Designing a nanobody against a DUF4936 family protein

The target is a DUF4936 family protein from a Betaproteobacteria bacterium: MEHWFVYYKLPQREALALLPRLREMIDTVATATGVRARLLRKLGNETEPTTLMETYERIDDAAAFDAALRDALARAALPAAALQARRTERFGDL

The starting binder is a nanobody (VHH): DVQLQESGGGLVQAGGSLRLSCAASGSILNALAMGWWRQAPGKEREFVARIINDGSTVLADSVKGRFTISIDSAENTLALQMNRLKPEDTAVYYCFAYSRGLYWGQGTQVTVSS

Backbone model:
Amino acid sequence: MEHWFVYYKLPQREALALLPRLREMIDTVATATGVRARLLRKLGNETEPTTLMETYERIDDAAAFDAALRDALARAALPAAALQARRTERFGDL
Amino acid sequence: DVQLQESGGGLVQAGGSLRLSCAASGSILNALAMGWWRQAPGKEREFVARIINDGSTVLADSVKGRFTISIDSAENTLALQMNRLKPEDTAVYYCFAYSRGLYWGQGTQVTVSS
């Protein structure tokens, strides 16, 4: 069973402006796939940039999940800089 | 755009069965996923099951072995067969389709007594 962690750094004002679109995207993926999804912010005494993390846990079907995530991401219409900032780490159980 | 209409809900005794149906107005074959969520009073929505166009399915752990999800492409309908129902299965069941966006039905009530 796989777990995906997608993180990116953005200026705080830009991150705040994108939260509604990011929340909608994550909720759509969770709905369509049944995975547990959350949007997190890195804590610390930092001014800039803000680090956000999307977590997707208990992925039974990685190919179907990836297709749903790619479609939802495209529909979110994020700025190119935000798309280019995304980094994905995939983890398995054990 | 996809319009979804659930049917088949009702009152049933524990241990009984119900079959929910979800009629779709748009092409079901273009959906990335179709499935069911449920919401009990005072609780958050809970994933039940989903199916994709190659027939592969995912079911929540709480319903595995009791529920089966299927598509009838000829009737353009999604079905949820619910067996060995328990009082904790009581909820409003919502059909969804993910096809150029996420679409929901209005829900159908399932009540499992005693």

The site is a mostly helical surface of the target. T28, T31 and A32 offer small side chains to pack against, D71 and R75 add charge, and the acidic D60 and D61 lie in a loop. The binder's CDR3 covers the helices, helped by CDR1 and the framework residues W37 and W104, while CDR2 faces the acidic loop. Residues are numbered sequentially along each chain, not by an antibody scheme.

All structures here are models, and every effect on binding is a computed estimate that no experiment has checked. Each design is made from and compared with the working design, the best so far, which at first is the starting nanobody.

The first design carries F96Y in CDR3, and it ranks lower. Binder F96 rests against target T31 and A32. Tyrosine adds a hydroxyl that may be hard to accommodate there, but the variant has no reliable placement on the target from which to check this.

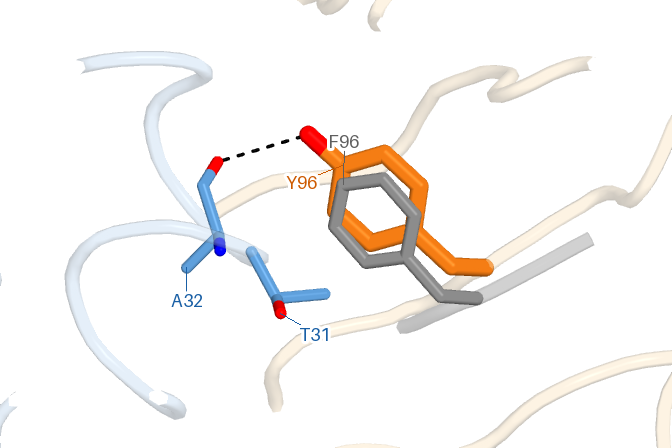
F96Y is shown beside target T31 and A32, with the old side chain gray, the new one orange and the target's residues blue. Throughout, dashed lines are the polar contacts of just the one model drawn; the text follows the consensus of the predictions, so the two can differ.

Combining R50T, I52F and S56T in CDR2 with F96I in CDR3 has a strongly negative predicted effect. The binder gives up the arginine that forms a salt bridge with target D61 and the ring that lies on target T31 and A32, whereas I52 and S56 only graze the surface. Either loss could matter, but the new binding mode is uncertain and the mutations cannot be separated.

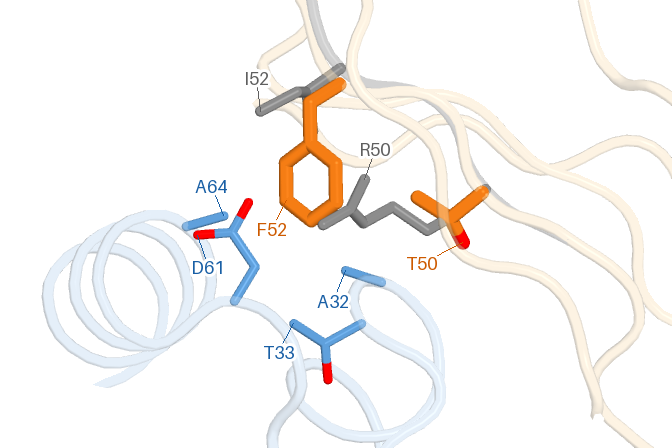
I52F and R50T are overlaid on the earlier design's pose, near target A32, T33, D61 and A64.

A design with L32F and A33G in CDR1, R50L in CDR2 and R100F in CDR3 ranks far lower. Leucine cannot replace the ionic link from binder R50 to target D61, and rings now replace the side chains that meet target D71 and R75. Lost charge and added bulk are plausible causes, though no dependable complex emerges.

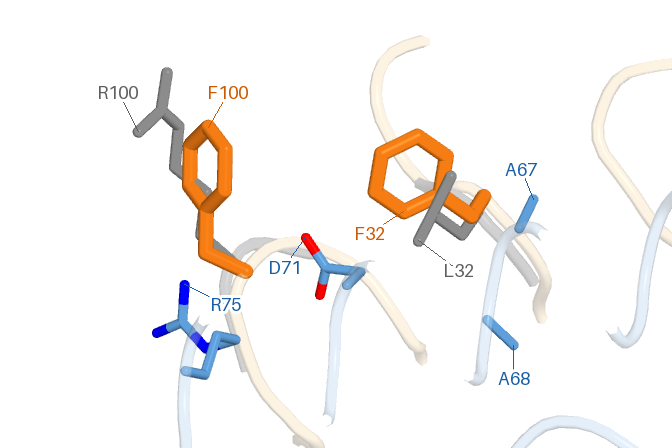
L32F and R100F are overlaid on the earlier design's pose, near target A67, A68, D71 and R75.

With S56R, F96L, Y98L and R100Y together, the predicted effect is large and negative. Binder Y98, in CDR3, lies against target T28, A32 and D71 and hydrogen bonds to D71 and the backbone of A72. The variant's contacts are unresolved, but leucines at 96 and 98 probably cover the helices less well than broad rings do.

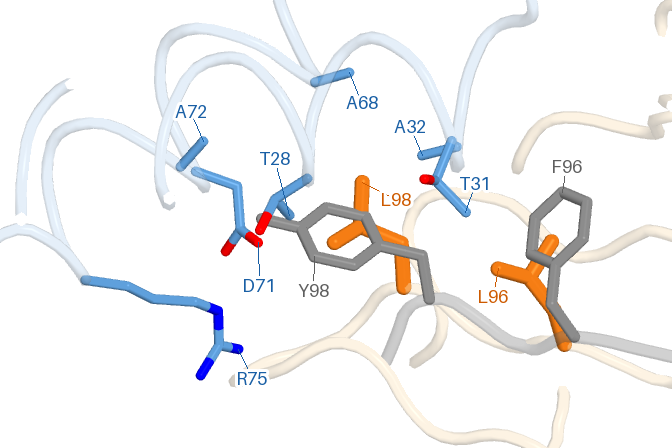
Y98L and F96L appear with target T28, T31, A32, A68, D71, A72 and R75.

Y98F on its own ranks far lower. Only the hydroxyl is removed, yet the binder no longer settles into a clear pose. This suggests that, in the starting interface, the hydrogen bonds to target D71 and A72 help hold the nanobody in place.

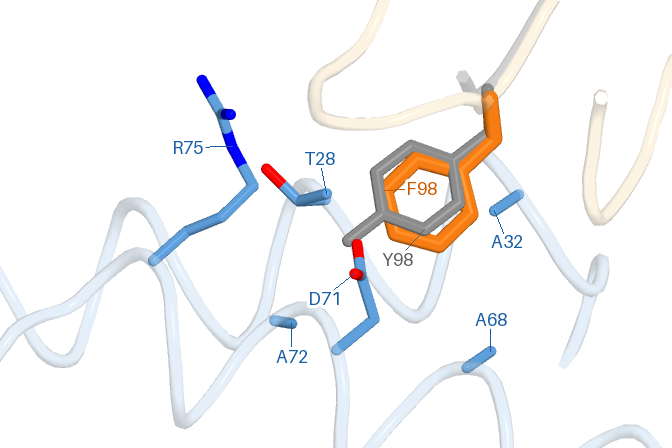
Y98F is shown among target T28, A32, A68, D71, A72 and R75.

Pairing Y98F with G101S, also in CDR3, gives a strongly negative predicted effect. Binder G101 only brushes target R75. The placement is again uncertain, and a serine at this edge apparently cannot make up for the missing hydroxyl.

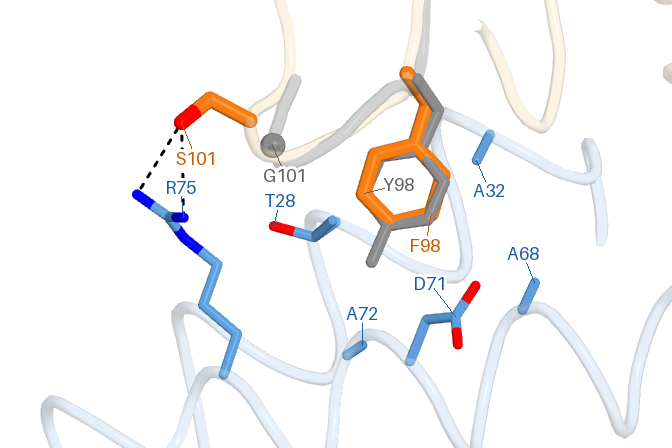
Y98F and G101S appear with target T28, A32, A68, D71, A72 and R75.

Next comes L32K in CDR1, and its predicted effect is positive. Leucine leans on target D71, while lysine keeps that packing and adds a salt bridge to it. The new charge also sits near the positive target R75, but the attraction seems to outweigh the repulsion. L32K enters the working design.

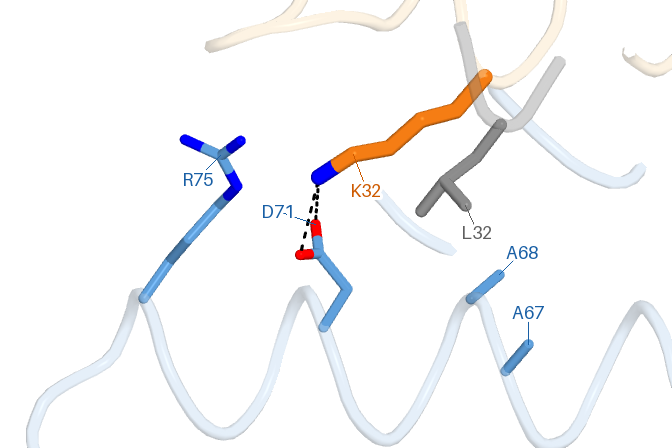
L32K is shown near target A67, A68, D71 and R75.

R50N with Y98W ranks far below the new working design. Asparagine lacks the charge to pair with target D61. Tryptophan is bulkier than binder Y98 and has no hydroxyl to reproduce its hydrogen bonds, which now go to target D71 and R75. Without a trustworthy model of the complex, either mutation may be responsible.

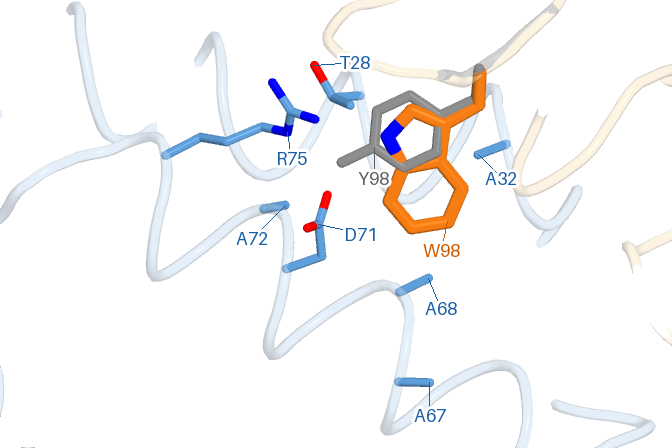
Y98W is overlaid on the earlier design's pose, among target T28, A32, A67, A68, D71, A72 and R75.

For Y98L with G101K, the predicted effect is strongly negative. Leucine removes both the ring and the hydroxyl that meet the target helices, and lysine may bring a positive charge close to target R75. Both explanations rest on the old contacts, since the new ones cannot be assigned.

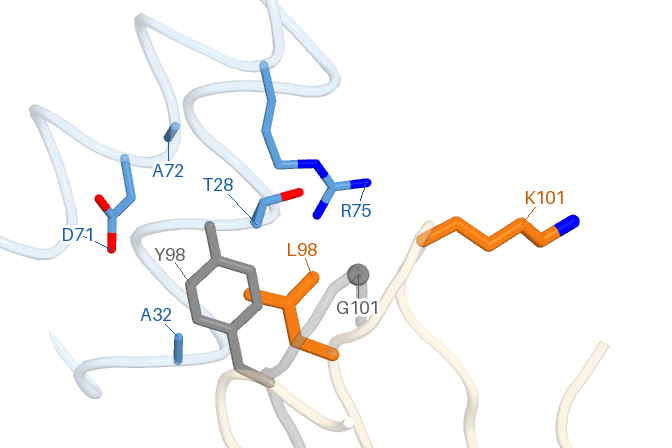
Y98L and G101K appear with target T28, A32, D71, A72 and R75.

The design carrying A33P, I52F, S56N and G101D ranks far lower. All the replaced residues merely skim the target and the variant has no clear pose, so contacts do not explain the result. Introducing proline or removing glycine restricts a backbone, which might distort the binding loops.

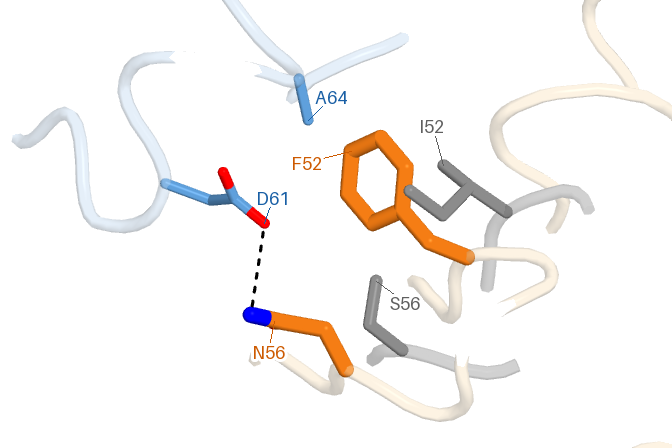
I52F and S56N are shown beside target D61 and A64.

I52F with D54T, both in CDR2, has a strongly positive predicted effect. Where isoleucine hardly reaches target A64, phenylalanine fits against target T33, D61, A64 and F65. Binder D54 has no stable contact, but T54 hydrogen bonds to target D61, and the swap removes a negative charge near the acidic loop.

Neighbors adjust too. Binder R50 gains a salt bridge with target D60 and a hydrogen bond to the T33 backbone, and binder S56 bonds to target D61. Some packing by binder F47 and F96 is lost, as is the backbone bond from R100 to target R75. Neither mutation is tested alone, and I52F also appears in earlier low-ranking designs, so the gain belongs to the pair. Both join the working design.

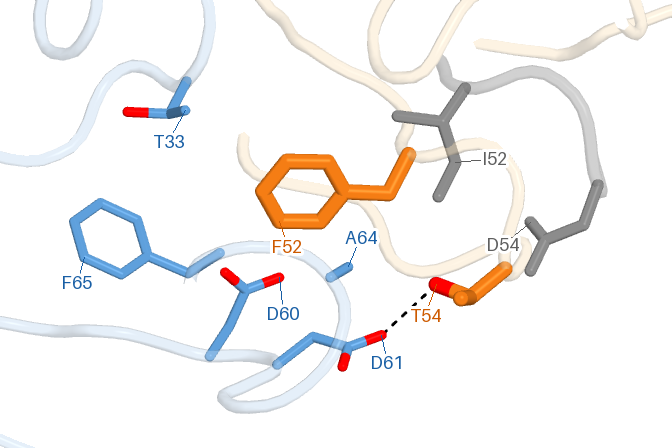
I52F and D54T appear with target T33, D60, D61, A64 and F65.

In this background, Y98F ranks about the same as the working design. The hydrogen bonds to target D71 and A72 disappear, but the ring still covers target T28, A32, A68 and D71 and also lies against A72. The same mutation is very costly in the starting nanobody, so the added CDR1 and CDR2 contacts may have made the hydroxyl dispensable. The working design keeps Y98.

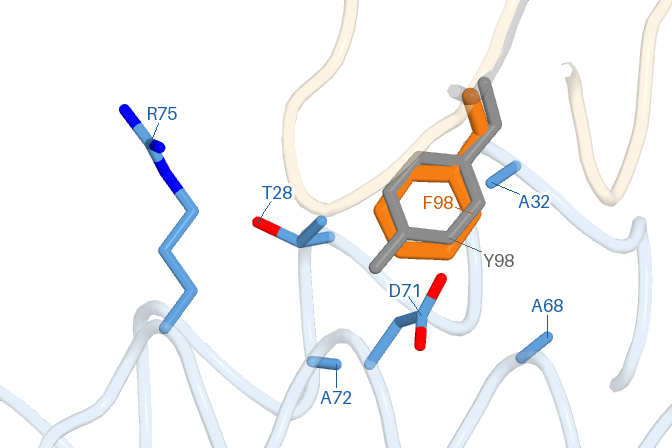
Y98F is shown among target T28, A32, A68, D71, A72 and R75.

Together, K32L, S56T, Y98F and S99R rank higher. Binder L32 gives up the salt bridge but packs against target A67 as well as D71. T56 keeps the hydrogen bond to target D61 and extends its packing to D60, plausibly through its extra methyl group. F98 covers the helices as before, and R99, like the serine it replaces, only grazes target D71.

Elsewhere, the backbone of binder R100 gains hydrogen bonds to target D71 and R75, while binder F52 loses its packing with target F65 and binder V58 with target D60. No single mutation can take the credit, and all four pass into the working design.

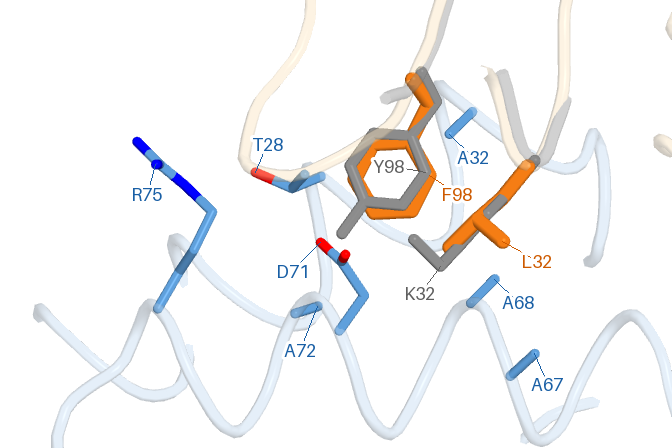
Y98F and K32L appear with target T28, A32, A67, A68, D71, A72 and R75.

The predicted effect of F52V is large and negative. Phenylalanine spans target T33, D61 and A64, whereas valine scarcely reaches D61 and A64. Binder L32 also loses its contact with target A67, and binder R45 and R50 lose hydrogen bonds to target T31 and T33, respectively. The ring seems to help seat the wider interface.

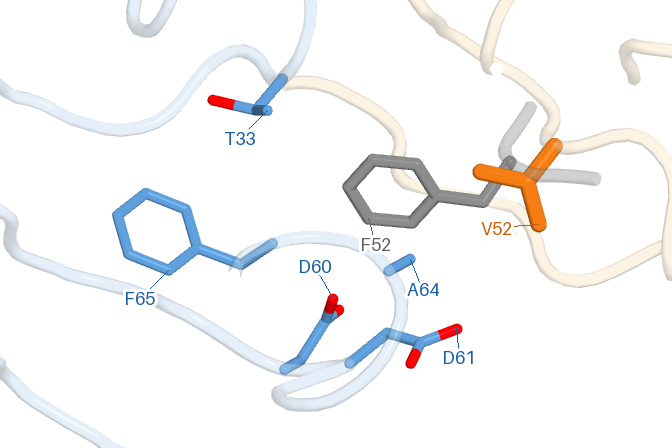
F52V is shown near target T33, D60, D61, A64 and F65.

R99K in CDR3 leaves the ranking essentially unchanged. Both side chains are positive and make only glancing contact with target D71, which is consistent with a peripheral position. The working design retains R99.

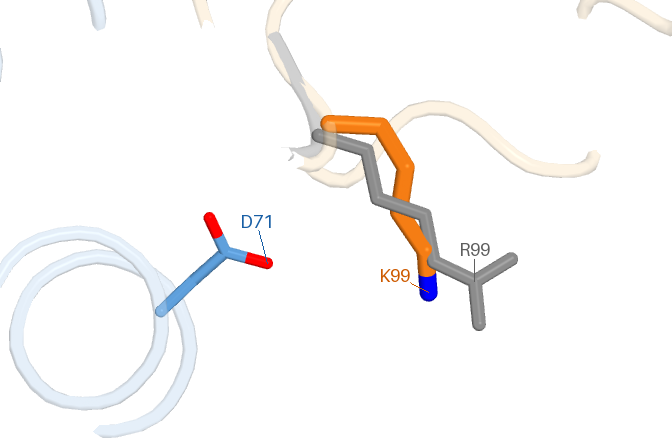
R99K is shown beside target D71.

With T54F, the design ranks far lower. Threonine hydrogen bonds to target D61, while phenylalanine finds no lasting contact. Binder V58 regains packing with target D60, but binder T56 loses it, and the bond from binder R45 to target T31 goes too. A small hydrogen bond donor appears to suit this acidic spot better than a large nonpolar ring.

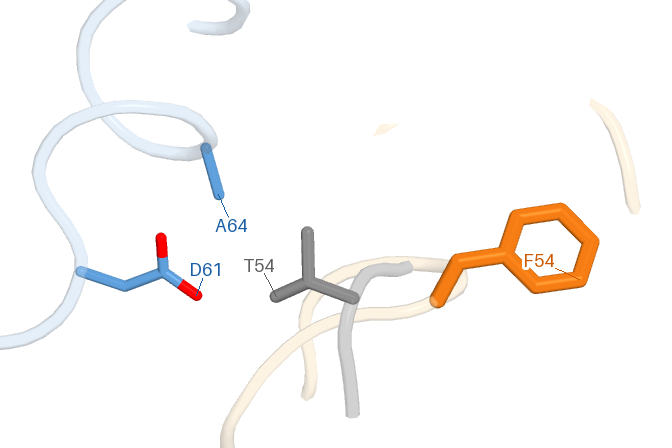
T54F is shown beside target D61 and A64.

The best design overall is the one produced by K32L, S56T, Y98F and S99R: DVQLQESGGGLVQAGGSLRLSCAASGSILNALAMGWWRQAPGKEREFVARIFNTGTTVLADSVKGRFTISIDSAENTLALQMNRLKPEDTAVYYCFAFRRGLYWGQGTQVTVSS

It differs from the start by I52F, D54T, S56T, Y98F and S99R, since position 32 has returned to leucine. It ranks far higher than the starting nanobody, and its interface is predicted with confidence.

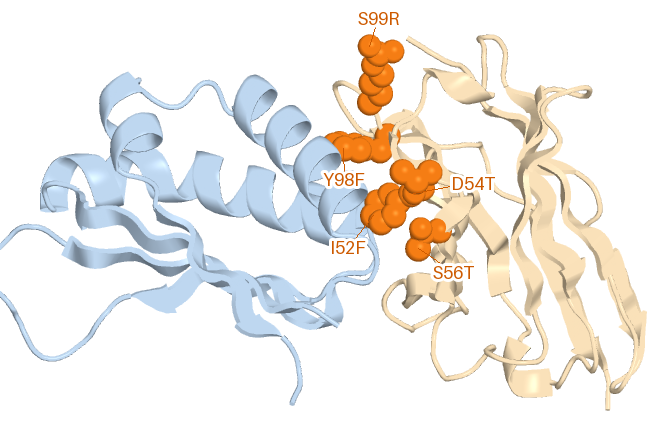
The whole final complex is shown with the target pale blue, the binder pale orange and the side chains that differ from the start as orange spheres.

The predictions favor a binder that engages both the acidic loop and the helices. In CDR2, they favor an aromatic ring at 52 against target T33, D61 and A64, small hydroxyl-bearing residues at 54 and 56 for target D61, and a retained arginine at 50 for target D60, although that arginine is never changed alone. Over the helices, they favor phenylalanine at binder 96 and phenylalanine or tyrosine at 98, supported by binder W37, R45, L102 and W104 around target T31 and by the R100 backbone at target D71 and R75. Binder position 32 accommodates leucine or lysine, and 99 arginine or lysine.

The predictions argue against shrinking binder 52 to valine, placing a bulky ring at 54 or adding a hydroxyl at 96, and against combinations that replace R50 or put leucine or tryptophan at 98. They tolerate losing the hydroxyl at 98 only in designs where CDR2 already makes its fuller set of contacts.